An antibody Fv against the sulfur carrier protein ThiS

The surface this binder covers runs from a pair of strands across a short helix into the loop beyond, mixing hydrophobic side chains with charged ones. It belongs to ThiS from an Opitutales bacterium. Every structure and outcome here is a computer prediction, with nothing measured in a laboratory.

Target sequence: MGEEKDINILVNGKMFTVSFGKTVGGFLGEIGFNPERCVVEINLSAKKYADFKDLKLSDGDVLEVMSIVAGG

Starting design: VH: EVQLVESGGGLVQPGGSLRLSCAASGFTYNYYIAHWVRQAPGKGLEWVARINTGSGSTRYADSVKGRFTISADTSKNTAYLQMNSLRAEDTAVYYCARAVSYDDDGNTALDYWGQGTLVTVSS VL: DIQMTQSPSSLSASVGDRVTITCRASQDISEDGDNYLAWYQQKPGKAPKLLIYWADFLQSGVPSRFSGSGSGTDFTLTISSLQPEDFATYYCQQWLDLPFTFGQGTKVEIK

Structure prediction before any mutation:
Amino acid sequence: MGEEKDINILVNGKMFTVSFGKTVGGFLGEIGFNPERCVVEINLSAKKYADFKDLKLSDGDVLEVMSIVAGG
Amino acid sequence: EVQLVESGGGLVQPGGSLRLSCAASGFTYNYYIAHWVRQAPGKGLEWVARINTGSGSTRYADSVKGRFTISADTSKNTAYLQMNSLRAEDTAVYYCARAVSYDDDGNTALDYWGQGTLVTVSS
Amino acid sequence: DIQMTQSPSSLSASVGDRVTITCRASQDISEDGDNYLAWYQQKPGKAPKLLIYWADFLQSGVPSRFSGSGSGTDFTLTISSLQPEDFATYYCQQWLDLPFTFGQGTKVEIK
Repeated sequence: MGEEKDINILVNGKMFTVSFGKTVGGFLGEIGFNPERCVVEINLSAKKYADFKDLKLSDGDVLEVMSIVAGG
Repeated sequence: EVQLVESGGGLVQPGGSLRLSCAASGFTYNYYIAHWVRQAPGKGLEWVARINTGSGSTRYADSVKGRFTISADTSKNTAYLQMNSLRAEDTAVYYCARAVSYDDDGNTALDYWGQGTLVTVSS
Repeated sequence: DIQMTQSPSSLSASVGDRVTITCRASQDISEDGDNYLAWYQQKPGKAPKLLIYWADFLQSGVPSRFSGSGSGTDFTLTISSLQPEDFATYYCQQWLDLPFTFGQGTKVEIK
């Protein structure tokens, strides 16, 4: 990335404009998911919190967020 | 860096009016939820109102409903609290706080707060 | 409205002590196994700062000596080894329903 600017991402089909440099874990927590109780498919690759918590968002990322069911 | 800066507090007589502002910077979301939370001197925290800056949806505590109006100007990234018919019990430090929600009007924790602005309602 | 009750109202502790603060909701603040409970720290003359949400999830930038536990109606904030900068007032808050409601606060003072 040659330019630090806002990025656009999709989360479950809904568009968000966010600051450059946000982590997937931080972002999901900010928008009201419980990151430890989610599985996130990031550009068709499924990840749990330990794998996505520090992963940086990129412009055009597509996230599919699924809650871990029951007692999760 | 996320910053929220409140302004507009001051001394006002009962029955008077005051408009508070909350200027937000250091983040980019296509919308966010601005909250006002107040703290009377020596007391705890009391939620007052919120607005979704995207949809314009508003909610108020019963104690202020009909007297306070929350609004937002997205071009200035600023939320406002118009306070009318002020009473002595409205005396407090007023904080603005940010929330971001996946659901348009969903609840989330208040992750960043401003420094507060003091409103004193006294004869 | 959901009432939030903290205990104790104040405590005195020394640097290095383990500190626990409890918070009780007047009704269950969980939904689908998620607890809608946050903890805030407030120093004199300053705004509250978010420490923990979802009852046990640490906000980014908050030291790991802070932890949260509990479910349903009963919750605990723990500071494993108190530091000089941790002397403050702590508030719990439910965010399941509006109006958001806060505990009355617990003041942690130097012994």

Numbering is sequential along each chain, and binder residues are marked heavy or light. Each step tests one mutation against the best design so far.

Problem: What does histidine in place of heavy Tyr102, in CDR-H3, do?

Solution: It is predicted to be beneficial and is kept. Tyrosine lay against target Val11, Lys14, Phe16, Ile31 and Phe33. Histidine retains the backbone hydrogen bond with target Ile31 and settles against Ile31, Gly32 and Phe33. The smaller ring may suit the helix end, but the contacts do not explain the gain, since hydrogen bonds to target Lys14, Asp6 and Met15 disappear.

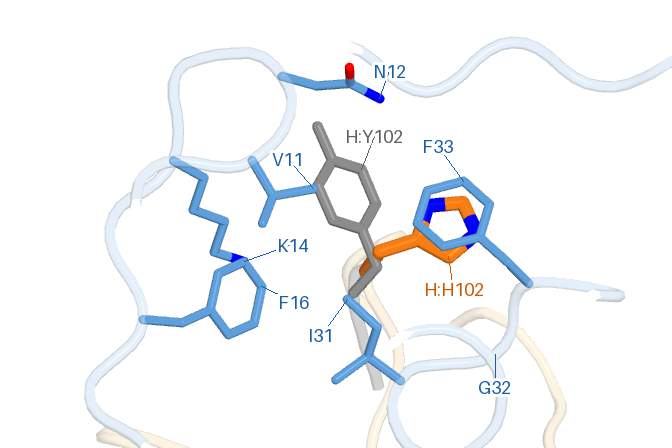
Histidine (orange) in place of heavy Tyr102 (gray), with target residues in blue, including Lys14, Phe16, Ile31 and Phe33. In every panel, a dashed line is a polar contact in that particular model; only those that persist from model to model count as bonds in the text.

Problem: How does histidine in place of light Trp54, in CDR-L2, fare?

Solution: It ranks far worse, with no reliable binding arrangement predicted. Tryptophan rests on target Phe33 and Asn34 and hydrogen-bonds to the Phe33 backbone. Histidine also has a ring NH, but probably lacks the reach and surface to do both jobs.

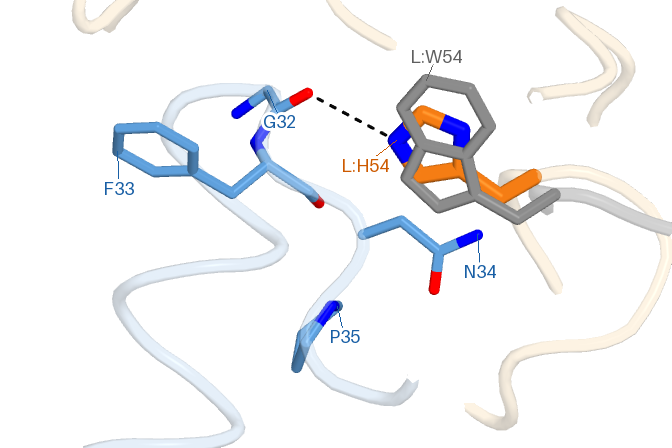
Histidine in place of light Trp54, near target Phe33 and Asn34.

Problem: What about glutamine in place of heavy Ser101, in CDR-H3?

Solution: This is predicted to be strongly deleterious. Serine only grazes target Ile31, yet with glutamine the complex becomes uncertain. So faint a contact cannot account for the loss.

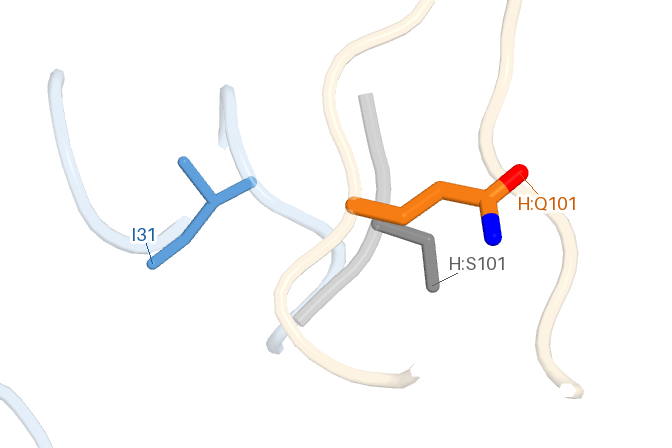
Glutamine in place of heavy Ser101, near target Ile31.

Problem: What follows from glutamine in place of light Trp54?

Solution: The variant comes out far behind in the prediction, without a dependable placement. A flexible amide can donate a hydrogen bond, but offers no broad ring to cover target Phe33 and Asn34.

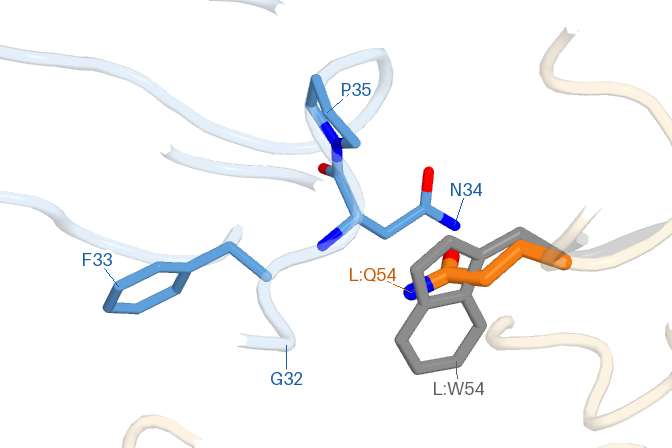
Glutamine in place of light Trp54, laid onto the earlier pose near target Phe33 and Asn34.

Problem: How does threonine in place of heavy Ser101 compare?

Solution: It ranks much worse, and the binder's position is unresolved. Threonine keeps the hydroxyl beside target Ile31 but branches next to the backbone, which might disturb the loop's shape.

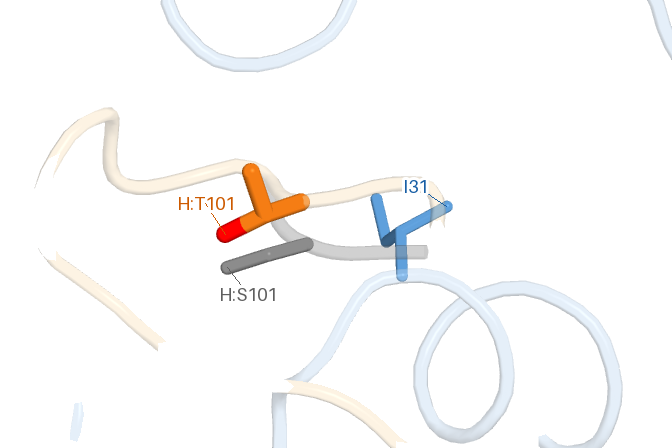
Threonine in place of heavy Ser101, near target Ile31.

Problem: And threonine in place of light Trp54?

Solution: It is expected to reduce affinity sharply, and no convincing complex emerges. Three smaller polar replacements now agree, suggesting that the target loop at Phe33 and Asn34 favors the large indole ring.

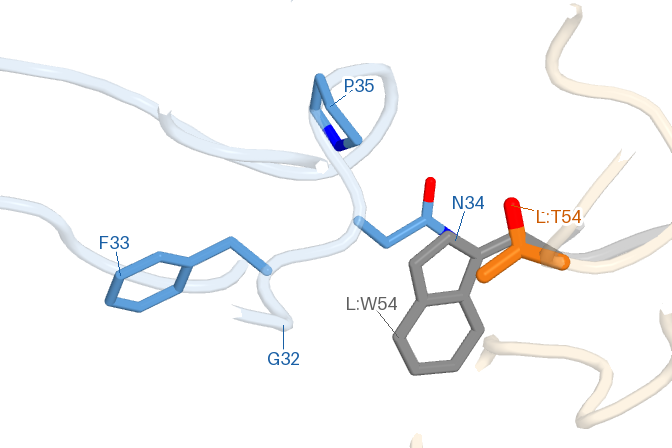
Threonine in place of light Trp54, laid onto the earlier pose near target Phe33 and Asn34.

Problem: What happens with threonine in place of heavy Val100, in CDR-H3?

Solution: The prediction puts it far behind, with the docking in doubt. Valine presses against target Ile31. Threonine has nearly the same shape, so the likely cost is a hydroxyl in a hydrophobic contact.

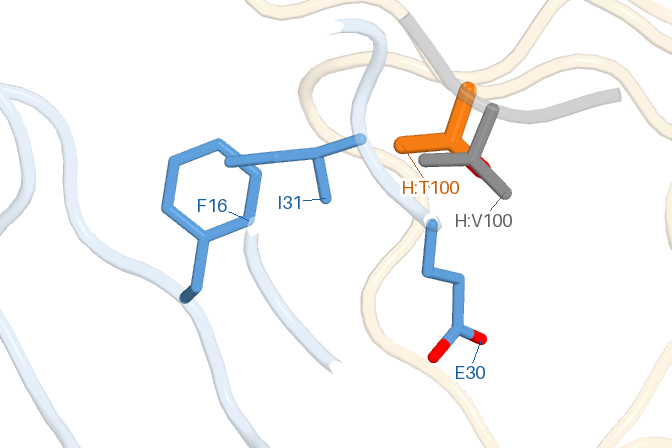
Threonine in place of heavy Val100, near target Phe16, Glu30 and Ile31.

Problem: What does tryptophan in place of light Gly33, in CDR-L1, do?

Solution: It ranks worse. Glycine just brushes target Arg37, whereas tryptophan lies against Arg37 and Ala70. The added contact does not pay, perhaps because the loop benefits from glycine's flexibility.

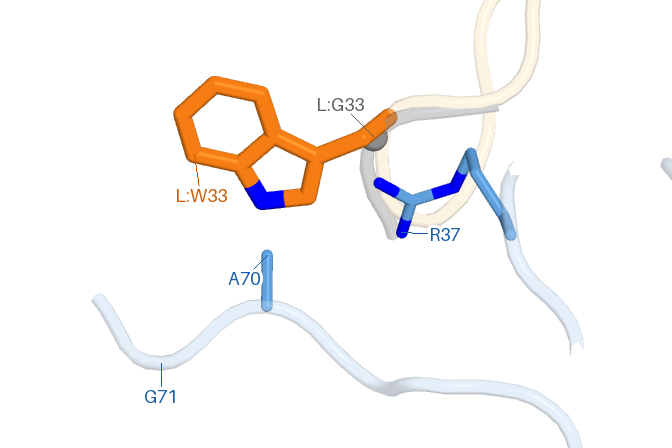
Tryptophan in place of light Gly33, near target Arg37 and Ala70.

Problem: How does glycine in place of heavy Tyr29, in CDR-H1, fare?

Solution: It is predicted to be highly deleterious, leaving no trustworthy arrangement. Tyrosine covers target Phe16, Val18, Glu30 and Ile31 and hydrogen-bonds to Glu30. Glycine presumably leaves this largely hydrophobic patch between strand and helix unfilled.

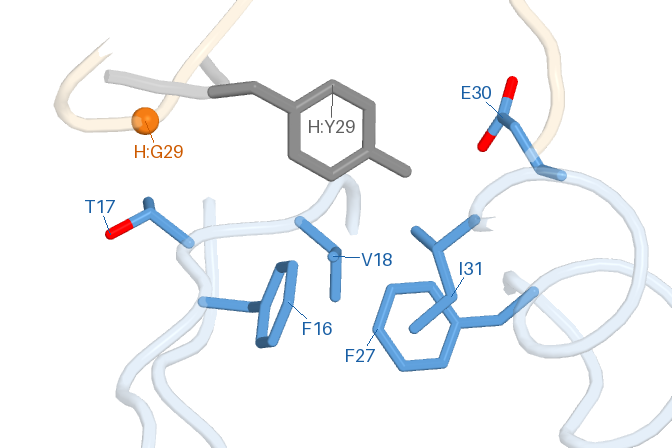
Glycine in place of heavy Tyr29, laid onto the earlier pose near target Phe16, Val18, Glu30 and Ile31.

Problem: What about valine in place of light Asp32, in CDR-L1?

Solution: The change is predicted to be neutral and is not kept. Both residues hydrogen-bond to target Arg37 through their own backbone, which probably makes the side chain matter little.

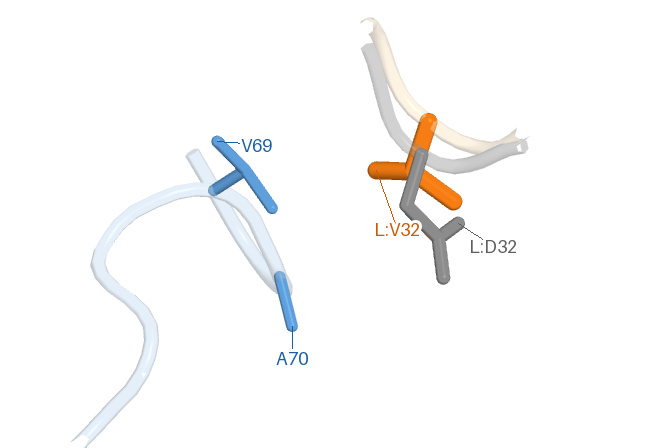
Valine in place of light Asp32, near target Val69 and Ala70.

Problem: What follows from alanine in place of light Asp34, in the same loop?

Solution: A large reduction in affinity is expected, and the predicted complex is unreliable. Aspartate forms a salt bridge with target Arg37 and a hydrogen bond with Asn34. Alanine's methyl group can supply neither.

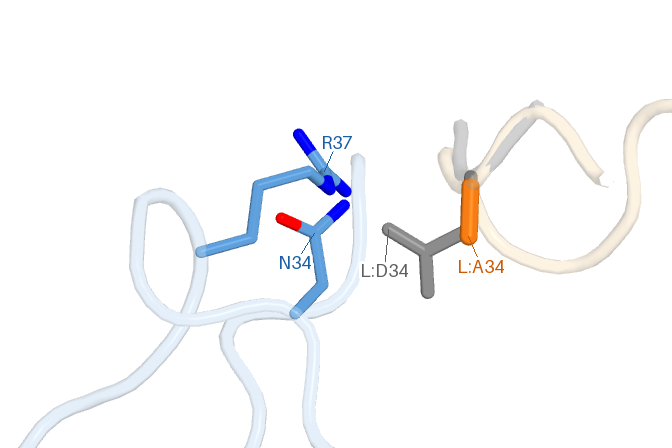
Alanine in place of light Asp34, laid onto the earlier pose near target Asn34 and Arg37.

Problem: How does phenylalanine in place of heavy Asp111, in CDR-H3, compare?

Solution: It comes out ahead in the prediction and is carried forward. Aspartate sat near the like charge of target Glu30, while phenylalanine lies against Gly29 and Glu30. Heavy Arg98 loses its salt bridge to Glu30 and heavy Thr108 its packing on target Gly32, but heavy Tyr112 now touches and hydrogen-bonds to Glu30. The gain plausibly combines new packing with relief of repulsion.

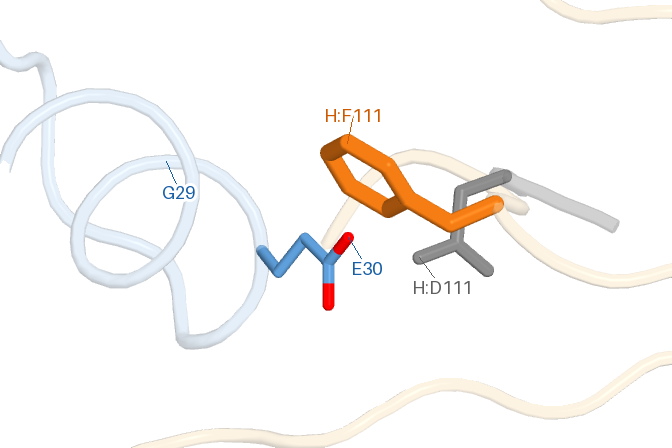
Phenylalanine in place of heavy Asp111, near target Gly29 and Glu30.

Problem: What happens with leucine in place of light Phe57, in CDR-L2?

Solution: It ranks about level, so phenylalanine stays. Both contact target Pro35, Glu36 and Tyr49, suggesting that hydrophobic bulk suffices without an aromatic ring. Elsewhere, heavy Tyr29 loses its hydrogen bond to target Glu30.

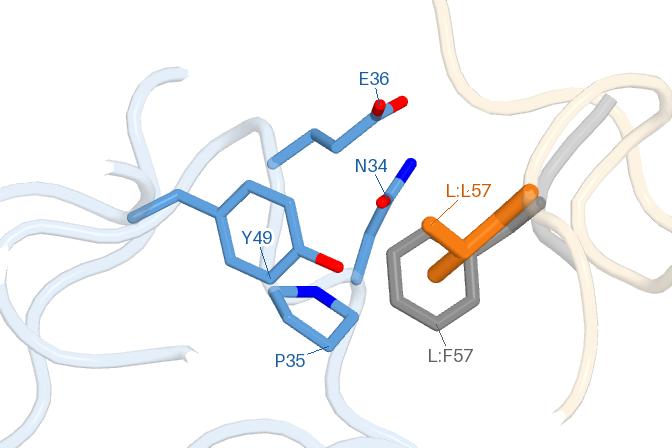
Leucine in place of light Phe57, near target Pro35, Glu36 and Tyr49.

Problem: What does glutamate in place of light Asp32 do?

Solution: It is predicted to be neutral and is set aside. The backbone hydrogen bond to target Arg37 survives, while aspartate's contacts with target Val69 and Ala70 vanish at no apparent cost.

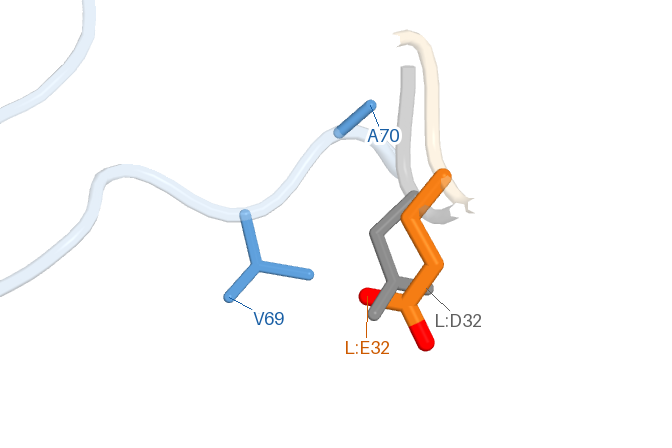
Glutamate in place of light Asp32, near target Val69 and Ala70.

Problem: How does asparagine in place of heavy Ser101 fare?

Solution: The ranking hardly moves, and serine remains. Serine here skims target Lys14 and Ile31; asparagine skims Ile31 and Gly32. These contacts do not explain why asparagine is tolerated when glutamine and threonine, tested on an earlier design, are not.

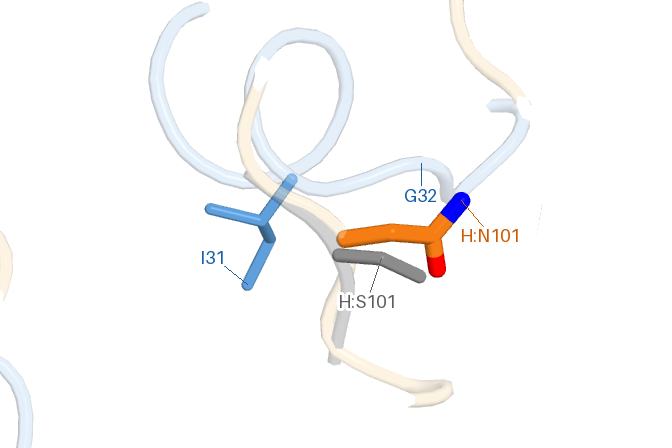
Asparagine in place of heavy Ser101, near target Ile31 and Gly32.

Problem: What about asparagine in place of heavy Thr108, in CDR-H3?

Solution: It is expected to enhance affinity and joins the best design so far. Threonine made only glancing contact with target Glu30, Ile31 and Gly32. Asparagine hydrogen-bonds to the backbone of target Gly29 and Glu30, probably satisfying exposed carbonyls at the helix end. CDR-H1 shifts too, gaining contacts with target Ser19, Lys22 and Glu30 while giving up some packing on Phe16 and Thr17.

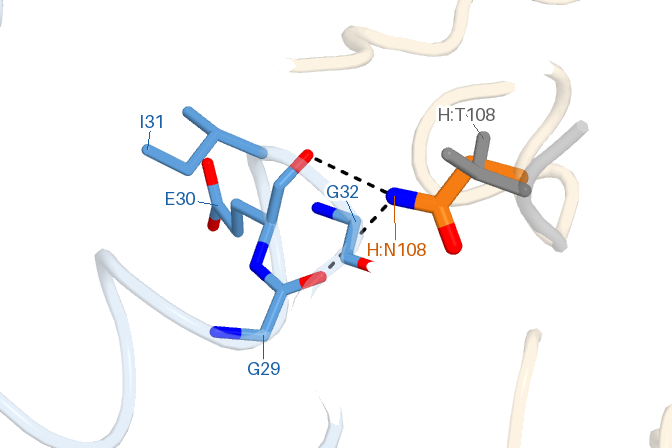
Asparagine in place of heavy Thr108, near target Gly29, Glu30, Ile31 and Gly32.

Problem: What follows from serine in place of light Asp56, in CDR-L2?

Solution: The predicted effect is neutral, so aspartate stays. Serine removes a like charge near target Glu36 but makes no lasting contact, and CDR-H1 trades some contacts for another. That repulsion may cost little.

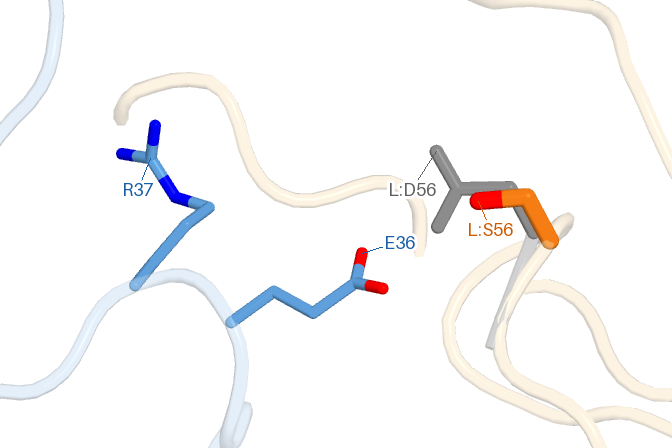
Serine in place of light Asp56, near target Glu36 and Arg37.

Problem: How does glutamine in place of heavy Phe111 compare?

Solution: It ranks far worse, with no credible binding arrangement. Glutamine is uncharged too, so the advantage of phenylalanine probably depends on its ring covering target Gly29 and Glu30, beyond merely removing a charge.

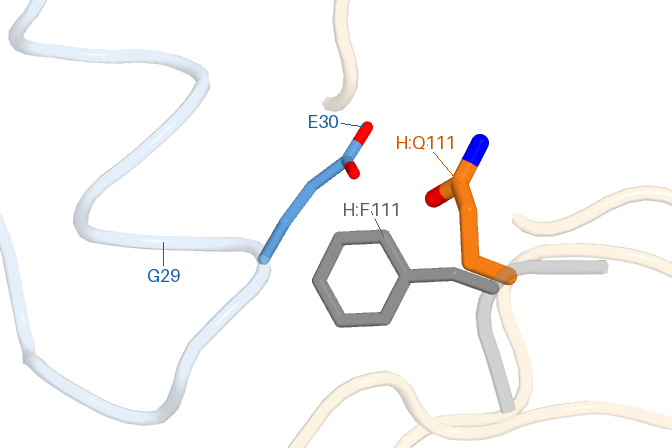
Glutamine in place of heavy Phe111, laid onto the earlier pose near target Gly29 and Glu30.

The best design overall carries histidine in place of heavy Tyr102, asparagine in place of heavy Thr108 and phenylalanine in place of heavy Asp111. It ranks far better than the start, though its predicted interface is only moderately confident.

Final design: VH: EVQLVESGGGLVQPGGSLRLSCAASGFTYNYYIAHWVRQAPGKGLEWVARINTGSGSTRYADSVKGRFTISADTSKNTAYLQMNSLRAEDTAVYYCARAVSHDDDGNNALFYWGQGTLVTVSS VL: DIQMTQSPSSLSASVGDRVTITCRASQDISEDGDNYLAWYQQKPGKAPKLLIYWADFLQSGVPSRFSGSGSGTDFTLTISSLQPEDFATYYCQQWLDLPFTFGQGTKVEIK

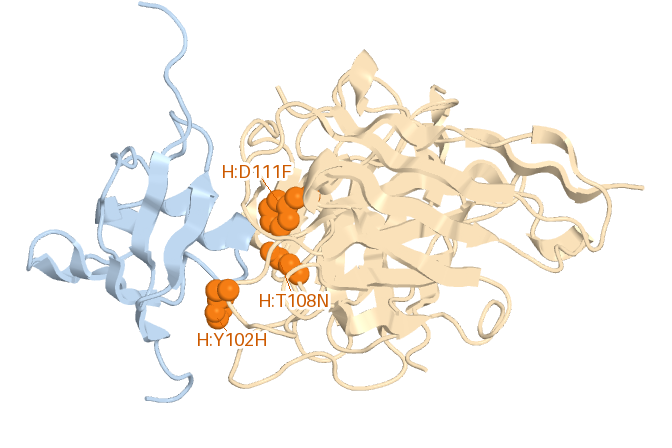
The final complex, with the target pale blue, the binder pale orange and side chains that differ from the start as orange spheres.

What does this target want from a binder? Around its helix, the predictions favor tyrosine at heavy 29, hydrophobic valine at heavy 100, histidine at heavy 102, an amide at heavy 108 to bond with the target backbone, and an aromatic ring at heavy 111. Along the following loop, they favor tryptophan at light 54 over target Phe33 and Asn34, and aspartate at light 34 opposite target Arg37. Light 32 and 56 accept the substitutions tried, and light 57 takes either hydrophobic side chain.

The predictions argue against stripping the side chains from heavy 29 or light 34, shrinking light 54, putting polar groups at heavy 100 or 111, and placing tryptophan at light 33. They also disfavor glutamine or threonine at heavy 101, a position that can matter despite making almost no contact.